# Side-chain replacements in an antibody Fv against a cyanobacterial carrier domain-containing protein

The starting design is an antibody Fv modelled against a carrier domain-containing protein from Cyanobacteriota, where it sits over a helical patch and the flanking loops. All structures and binding effects described here are computed, and none has been tested by experiment.

Target sequence: MTSNEVEVKLIEVLQGIQSDSGYDGSGIVGTTCPLSNLEGFDSMLWPVAISMLADALDVNIPNDKNIFLSEDGKRPLNISESAAVVCEMVSRKENQG

Starting design: VH: QVQLVQSGAEVKKPGASVKVSCKASGYTFTRSVINWVRQAPGQGLEWMGEIYIEINITYYDEKFQGRVTMTRDTSISTAYMELSRLRSDDTAVYYCARLIGFPPKSRPYWGQGTTVTVSS VL: DIQMTQSPSFLSASVGDRVTITCRASQSVINELAWYQQKPEKAPKRLIYKASNLESGVPSRFSGSGSGTEFTLTISSLQPEDFATYYCQQSGGPTSTFGQGTKLEIK

Predicted starting complex, target first:
Amino acid sequence: MTSNEVEVKLIEVLQGIQSDSGYDGSGIVGTTCPLSNLEGFDSMLWPVAISMLADALDVNIPNDKNIFLSEDGKRPLNISESAAVVCEMVSRKENQG
Amino acid sequence: QVQLVQSGAEVKKPGASVKVSCKASGYTFTRSVINWVRQAPGQGLEWMGEIYIEINITYYDEKFQGRVTMTRDTSISTAYMELSRLRSDDTAVYYCARLIGFPPKSRPYWGQGTTVTVSS
Amino acid sequence: DIQMTQSPSFLSASVGDRVTITCRASQSVINELAWYQQKPEKAPKRLIYKASNLESGVPSRFSGSGSGTEFTLTISSLQPEDFATYYCQQSGGPTSTFGQGTKLEIK
Repeated sequence: MTSNEVEVKLIEVLQGIQSDSGYDGSGIVGTTCPLSNLEGFDSMLWPVAISMLADALDVNIPNDKNIFLSEDGKRPLNISESAAVVCEMVSRKENQG
Repeated sequence: QVQLVQSGAEVKKPGASVKVSCKASGYTFTRSVINWVRQAPGQGLEWMGEIYIEINITYYDEKFQGRVTMTRDTSISTAYMELSRLRSDDTAVYYCARLIGFPPKSRPYWGQGTTVTVSS
Repeated sequence: DIQMTQSPSFLSASVGDRVTITCRASQSVINELAWYQQKPEKAPKRLIYKASNLESGVPSRFSGSGSGTEFTLTISSLQPEDFATYYCQQSGGPTSTFGQGTKLEIK
């Protein structure tokens, strides 16, 4: 699957989390940084987001890293960047079989 | 409204295990992350781990990895923390807490605490 | 694990004073930092989340600031009910860590 396909689903997941939290999710786009810009997205919800995304994509996604942070943990990622991380994680899992 | 009610005080010998329960009410239990935090007498707060109730995923502080197990039973809205191979420095008050809810803007709630005493 | 260091460990102050407590992380937690107040024989109470957001029902004399590795809790005018122990907590990674605490006592 492509990074863009993952991004579309990730946006839908985050819209659902915002809506369930009583916030408007309609303005979420690929350049949105969930940890910085989403009021309904607390720092500890990233495993919930991964689980929902895995279900939406019908794949397994590892829960060992926060996909909304850069590799060194110093910078919040936007959704497009997070989608690319997921795409790489899923590709690695599929190749290892 | 929101309540976390913990099981009663325990006295244990070194080498035993203890299992503390935390029964939730007043909110949708599956829409929560339950944290376990302990505090030894005269000491600070120590985060032990958490369980994401809906997805049944746990994260433990490395100090407790291999000795702690966090579980839940969604049919009775109850979370559990089991600590094995107890030693005297495990004597503490053990709290369950909902520090992050789902929806995420939920305020924190703490259980009343469970005193566990480990002595010969 | 991310280490959290609070300073000072002990602070003596008078009613009306402005007090400041600092928390330093061993690596960046961006803004994933909370402040808690604990009184004797009681469970902790969260005051501040995401470094600077005041919890509902917490008096406005409490404020938080900072990002990355250094964070500050400020009480602008100390009240009698503010004498307690204060903890920071980071939640920037898969696991969490409390600071060792700051005991605030009456002078």

Numbering is sequential along each chain. Binder residues carry the prefix VH or VL, and residues without a prefix belong to the target.

The target stretch from Ser43 to Ser51 forms the middle of the site. CDR-H2 lies against Met44, Pro47, Val48 and Ser51, while CDR-H3 covers Met44 and Leu45 and extends to Ser21 and Tyr23. In the light chain, CDR-L1 meets Ser43 and the loop from Leu69 to Pro76, CDR-L2 reaches Phe41, and CDR-L3 rests on Trp46. Each variant is compared with the reference, the best design up to that point, which is initially the starting design.

## The CDR-H3 tip

VH P103I/K105R replaces a proline that rests on Ser21 and a lysine that lies against Tyr23. Binding is evaluated for the pair, which is predicted neither to help nor to hurt. VH Ile103 only grazes Ser21, VH Arg105 finds no lasting partner, and VH Pro104 loses Gly40 and Leu45. These contacts appear to contribute little, and the reference is unchanged.

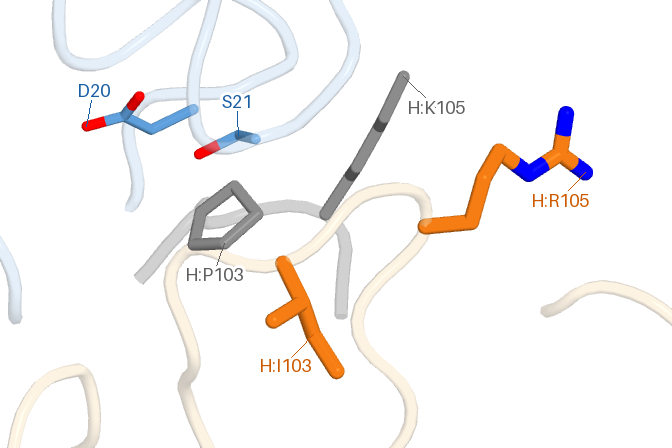
VH P103I/K105R near target Asp20 and Ser21, with the old binder overlaid on the new pose, old side chains in gray, new ones in orange and target residues in blue. In every panel, a dashed line is a polar contact in that particular model; the text follows the consensus of the predictions, so the two can differ.

VH P103R puts a long, positively charged side chain in place of the proline against Ser21. The predicted call is no difference. VH Arg103 merely brushes Asp20 and Ser21, and VH Pro104 leaves Leu45. No salt bridge to Asp20 appears, which may be why the charge brings no benefit, and the proline stays.

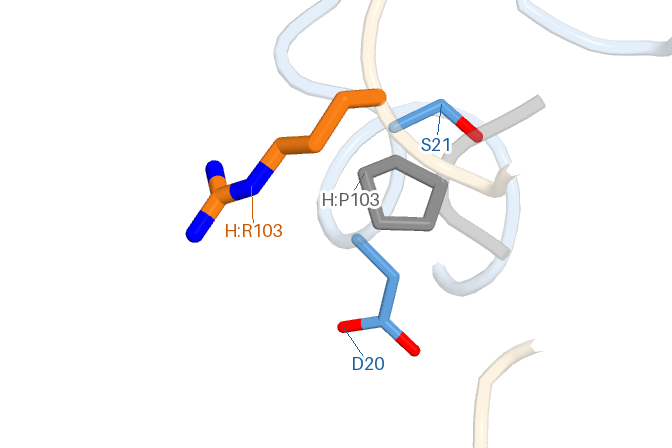
VH P103R beside target Asp20 and Ser21.

VH K105T exchanges the lysine on Tyr23 for a short polar residue. On examination, it is predicted to do nothing to binding. VH Thr105 has no persistent contact with the target, and VH Pro104 again loses Leu45. The lysine's contact with Tyr23 therefore seems dispensable, although the variant is not adopted.

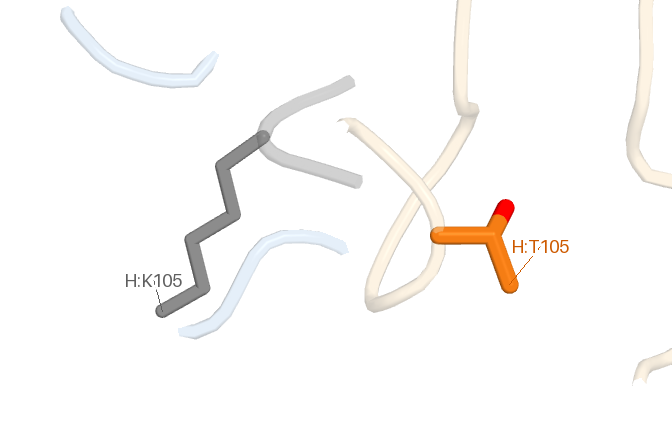
VH K105T, with the old binder overlaid on the new pose and no target residue near enough to draw.

## CDR-H2 and the surface around Pro47

VH I55V trims a methylene group from the isoleucine that sits against Pro47, Val48 and Ser51. Weaker binding is computed, and the isoleucine is retained. The variant has no reliably modelled pose, so its contacts cannot be described. One plausible reading is that valine is too short to fill this part of the helical surface.

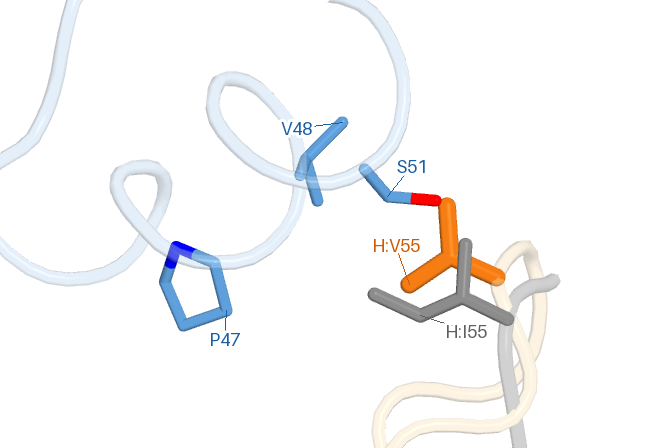
VH I55V with target Pro47, Val48 and Ser51.

VH Y59A removes a tyrosine that lies on Pro47 and hydrogen-bonds to the Asn63 backbone. When binding is evaluated, the replacement is predicted to hurt, and it is dropped. The placement of this variant is also uncertain. Alanine offers neither a ring to cover the proline nor a hydroxyl to reach the backbone, and either loss could be responsible.

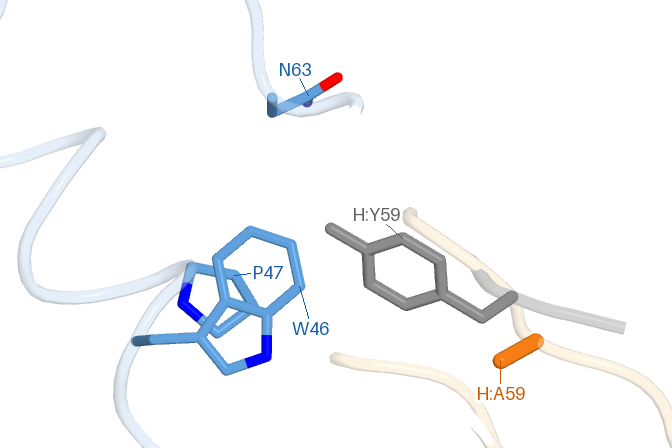
VH Y59A with target Trp46, Pro47 and Asn63.

## CDR-H3 and the light-chain loops

VH I100F/F102I swaps the isoleucine on Met44 and Leu45 with the phenylalanine on Leu45. The modelled call is no difference, so the reference stands. VH Phe100 touches Leu45, while VH Ile102 turns to Tyr23 and Gly40. The VH Pro103 backbone gains a hydrogen bond to Tyr23, but VH Pro103 and VH Pro104 both leave Ser21. The loop seems to trade one arrangement for another of similar value.

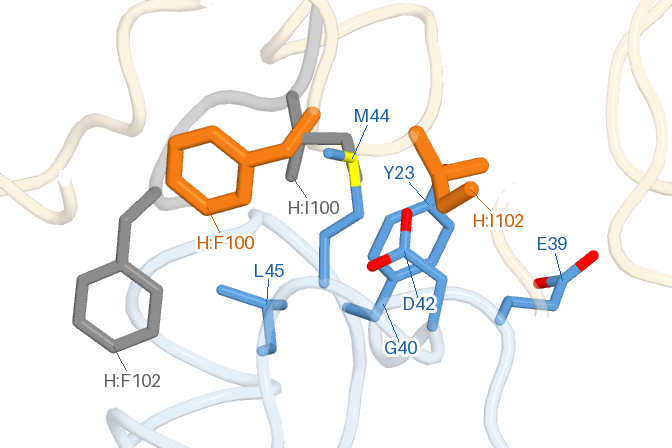
VH I100F/F102I with target Tyr23, Gly40, Met44 and Leu45, the old binder overlaid on the new pose.

VH I100V/VL E32D shortens both the isoleucine on Met44 and Leu45 and the glutamate hydrogen-bonded to Ser43. The prediction for this pair is no real effect on binding, and it is not carried forward. VH Val100 contacts Asp42 and Met44, and VL Asp32 bonds to the side chain and backbone of Ser43. VH Pro104 loses Gly40 and Leu45, so gains and losses may cancel.

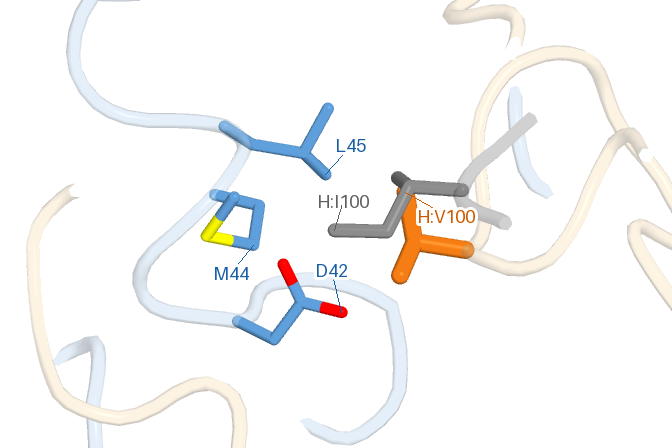
VH I100V with target Asp42, Met44 and Leu45.

VL I30V shortens the isoleucine that meets Leu69, Lys74 and Pro76. Computed binding is essentially unaltered, and the reference stays. VL Val30 keeps only Pro76, which suggests that isoleucine's additional reach toward Leu69 and Lys74 is worth little.

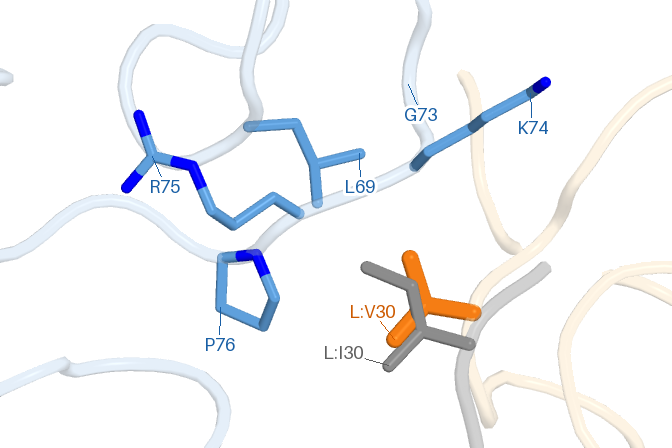
VL I30V facing target Leu69, Lys74 and Pro76.

VL K50N replaces the lysine that hydrogen-bonds to the Phe41 backbone with a shorter, neutral amide. Evaluation predicts that this neither helps nor hurts binding. VL Asn50 makes no stable contact with the target. The lysine is kept, but its bond appears expendable, perhaps because water can satisfy the same backbone group.

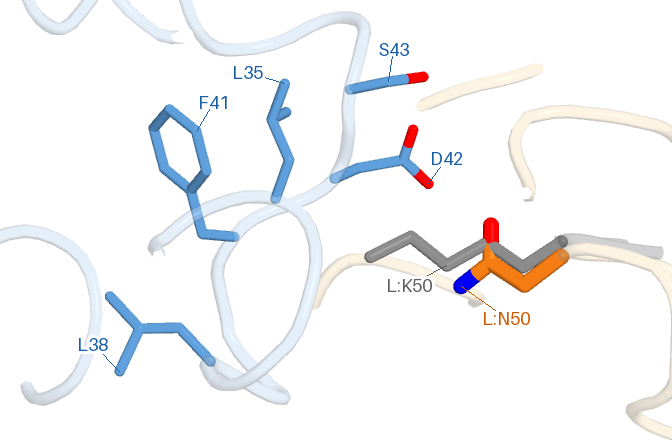
VL K50N near target Leu35, Phe41 and Asp42.

VH P104G removes the proline ring that contacts Ser21, Gly40, Asp42 and Leu45. The predicted call is no difference, leaving the reference as it is. The VH Gly104 backbone hydrogen-bonds to Ser21, and VH Pro103 reaches Asp20. These new interactions may make up for the lost packing.

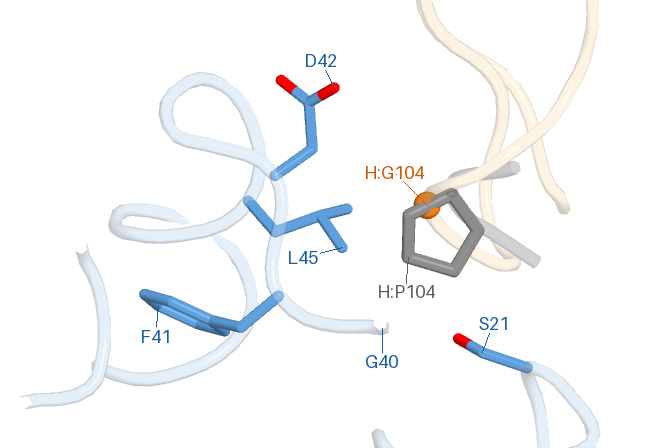
VH P104G with target Ser21, Gly40, Asp42 and Leu45.

VL I30Y places an aromatic ring where isoleucine meets Leu69, Lys74 and Pro76. It is predicted to enhance binding greatly, and the variant becomes the reference. VL Tyr30 lies against Leu69 and Pro76, and its backbone hydrogen-bonds to that of Gly73. VL Ser28 now also touches Gly73 and bonds to its backbone. The broad ring probably suits the nonpolar leucine and proline surface, seating CDR-L1 where these bonds can form.

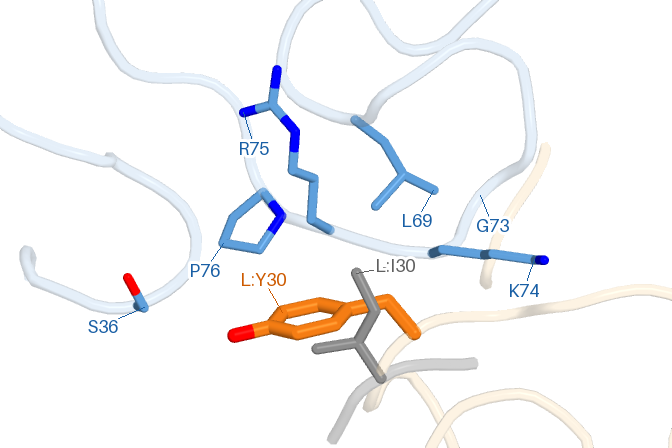
VL I30Y against target Leu69, Gly73, Lys74 and Pro76.

VH K105H/VL E32D alters the lysine on Tyr23 and the glutamate bonded to Ser43. Tighter binding is computed, and both replacements join VL Tyr30 in the reference. VH His105 lightly touches Asp42, while VL Asp32 preserves the Ser43 bond. These contacts do not explain the gain. Neither replacement is tested alone, and VL E32D brings no net change when paired with VH I100V, so the credit stays with the pair.

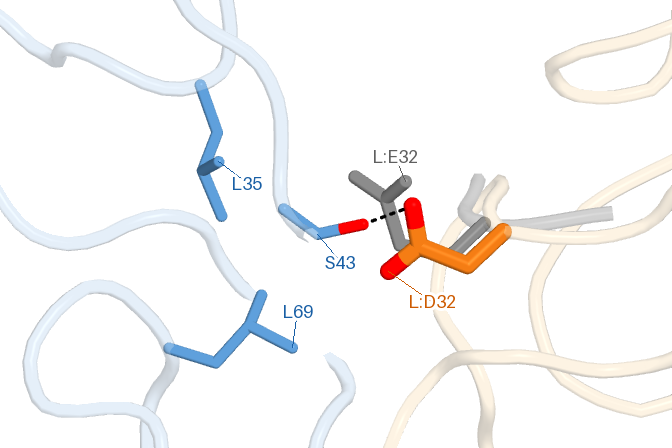
VL E32D with target Leu35, Ser43 and Leu69.

VH G101P introduces a rigid ring at a glycine that has no consistent target contact. Binding is evaluated for this replacement, which is predicted to help greatly, making the variant the reference. VH Pro101 settles on Met44 and Leu45. VH Val33 and VH Leu99 close around Met44 as VH Ile100 leaves it, and VH Pro104 gains Phe41. Proline likely both covers the hydrophobic patch and restricts the loop to a shape that fits it.

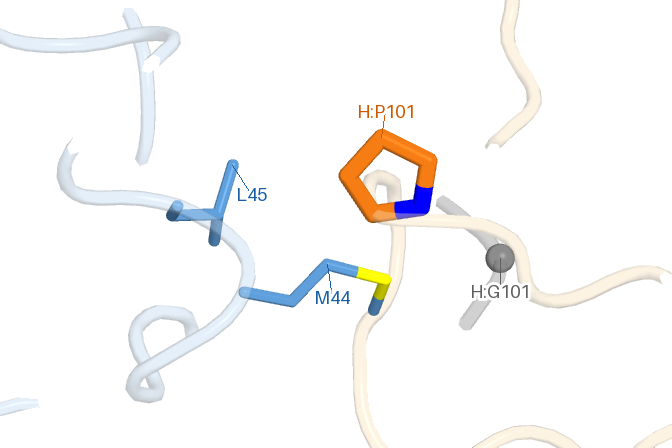
VH G101P with target Met44 and Leu45.

VL Y30T substitutes a small, branched residue for the tyrosine that covers Leu69 and Pro76 and shares a backbone hydrogen bond with Gly73. The predicted call is far worse, and tyrosine stays. VL Thr30 holds no lasting contact, and VL Ser28 loses its bond to Gly73. Farther away, the bond from VH Tyr59 to the Asn63 side chain and the contact of VH Pro104 with Phe41 disappear. The ring may thus help position the whole Fv.

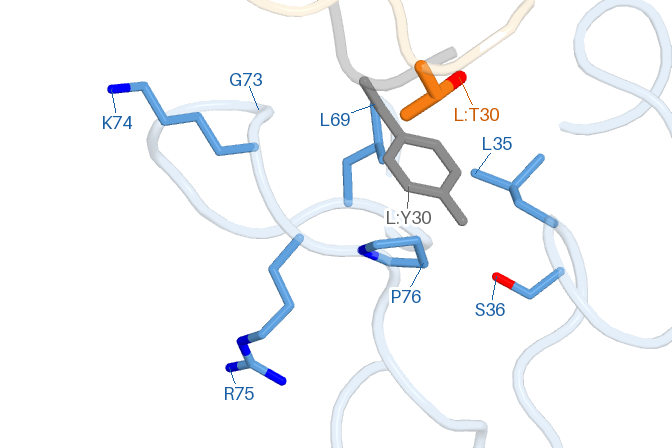
VL Y30T facing target Leu69, Gly73 and Pro76.

VL K50F replaces a lysine that now only skims Leu35 and Phe41. It is predicted to reduce binding sharply and is not kept. VL Phe50 presses against Asp42, VH Ile55 loses Val48, and VH Pro104 loses Phe41. VH Tyr59 touches Asn63 but no longer bonds to its side chain. Since asparagine is tolerated here in the starting design, the likelier cause is a bulky nonpolar ring beside a carboxylate rather than the missing positive charge.

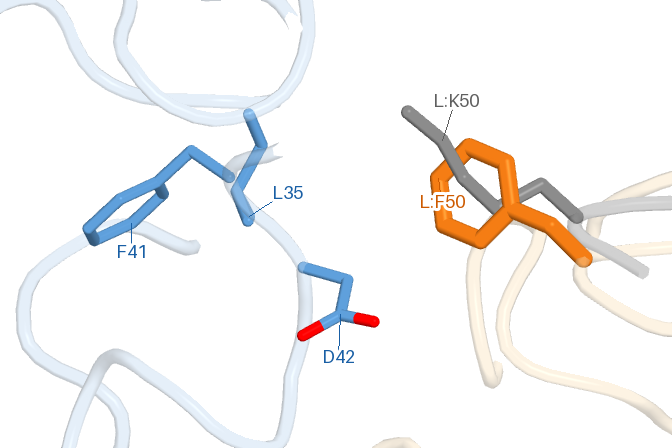
VL K50F with target Leu35, Phe41 and Asp42.

## CDR-H2 at Asn63 and Met44

VH I57L changes the branching of the side chain that rests on Asn63. Computed binding is about the same, and the reference holds. VH Leu57 makes only glancing contact with Pro47 and Asn63, while VH Ile55 loses Ser51 and VH Tyr59 loses Trp46. This edge of the site seems to tolerate modest repacking.

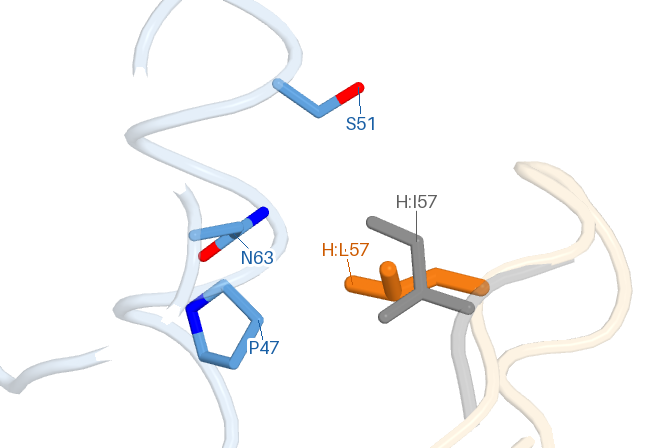
VH I57L near target Pro47, Ser51 and Asn63.

VH Y52N puts a small amide in place of the tyrosine that spans Met44, Pro47 and Val48 and hydrogen-bonds to the Met44 backbone. On evaluation, it is predicted to hurt binding severely, and tyrosine is retained. No dependable pose emerges. Asparagine can form hydrogen bonds, but it presumably lacks the reach and nonpolar surface that this spot requires.

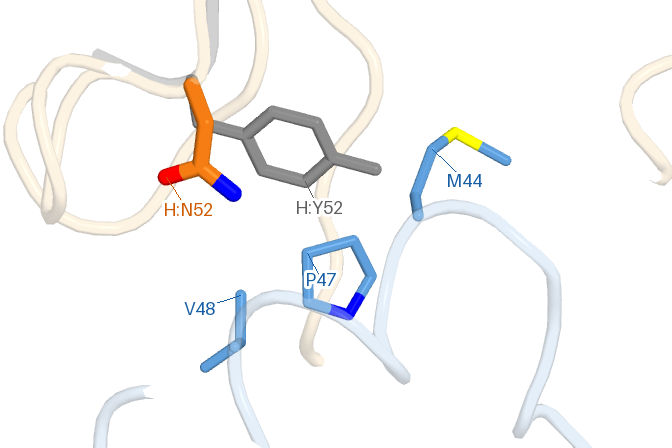
VH Y52N with target Met44, Pro47 and Val48.

## The interface as a whole

The best design of the series carries VH G101P/K105H and VL I30Y/E32D, and its predicted binding is far stronger than that of the starting design.

Final design: VH: QVQLVQSGAEVKKPGASVKVSCKASGYTFTRSVINWVRQAPGQGLEWMGEIYIEINITYYDEKFQGRVTMTRDTSISTAYMELSRLRSDDTAVYYCARLIPFPPHSRPYWGQGTTVTVSS VL: DIQMTQSPSFLSASVGDRVTITCRASQSVYNDLAWYQQKPEKAPKRLIYKASNLESGVPSRFSGSGSGTEFTLTISSLQPEDFATYYCQQSGGPTSTFGQGTKLEIK

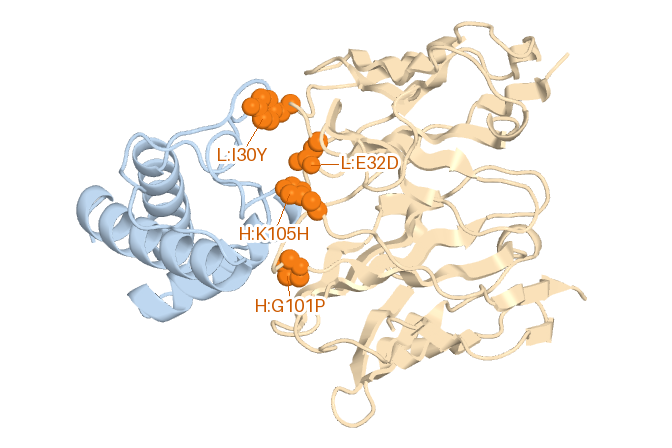
The whole final complex, with the target in pale blue, the binder in pale orange and the side chains that differ from the start as orange spheres.

The predictions favor close nonpolar coverage of the target's Met44, Leu45, Pro47 and Val48, supported by hydrogen bonds to its backbone. In CDR-H2, this means tyrosines at VH 52 and VH 59 and the full length of isoleucine at VH 55. In CDR-H3, it means a rigid proline rather than glycine at VH 101. A second anchor lies on Leu69 and Pro76, where tyrosine at VL 30 is preferred to smaller branched residues and comes with hydrogen bonds from CDR-L1 to Gly73.

Around these anchors, VH His105 beside Asp42 and VL Asp32 bonded to Ser43 are favored as a pair. The final model also shows a salt bridge from VH Arg31 to Asp20, although no variant tests its value. VH positions 57, 100 and 102 to 104 accept the replacements tried with little predicted effect. The predictions argue against shrinking VH Tyr52, VH Ile55, VH Tyr59 or VL Tyr30, and against placing a bulky nonpolar ring at VL 50, next to the target's Asp42.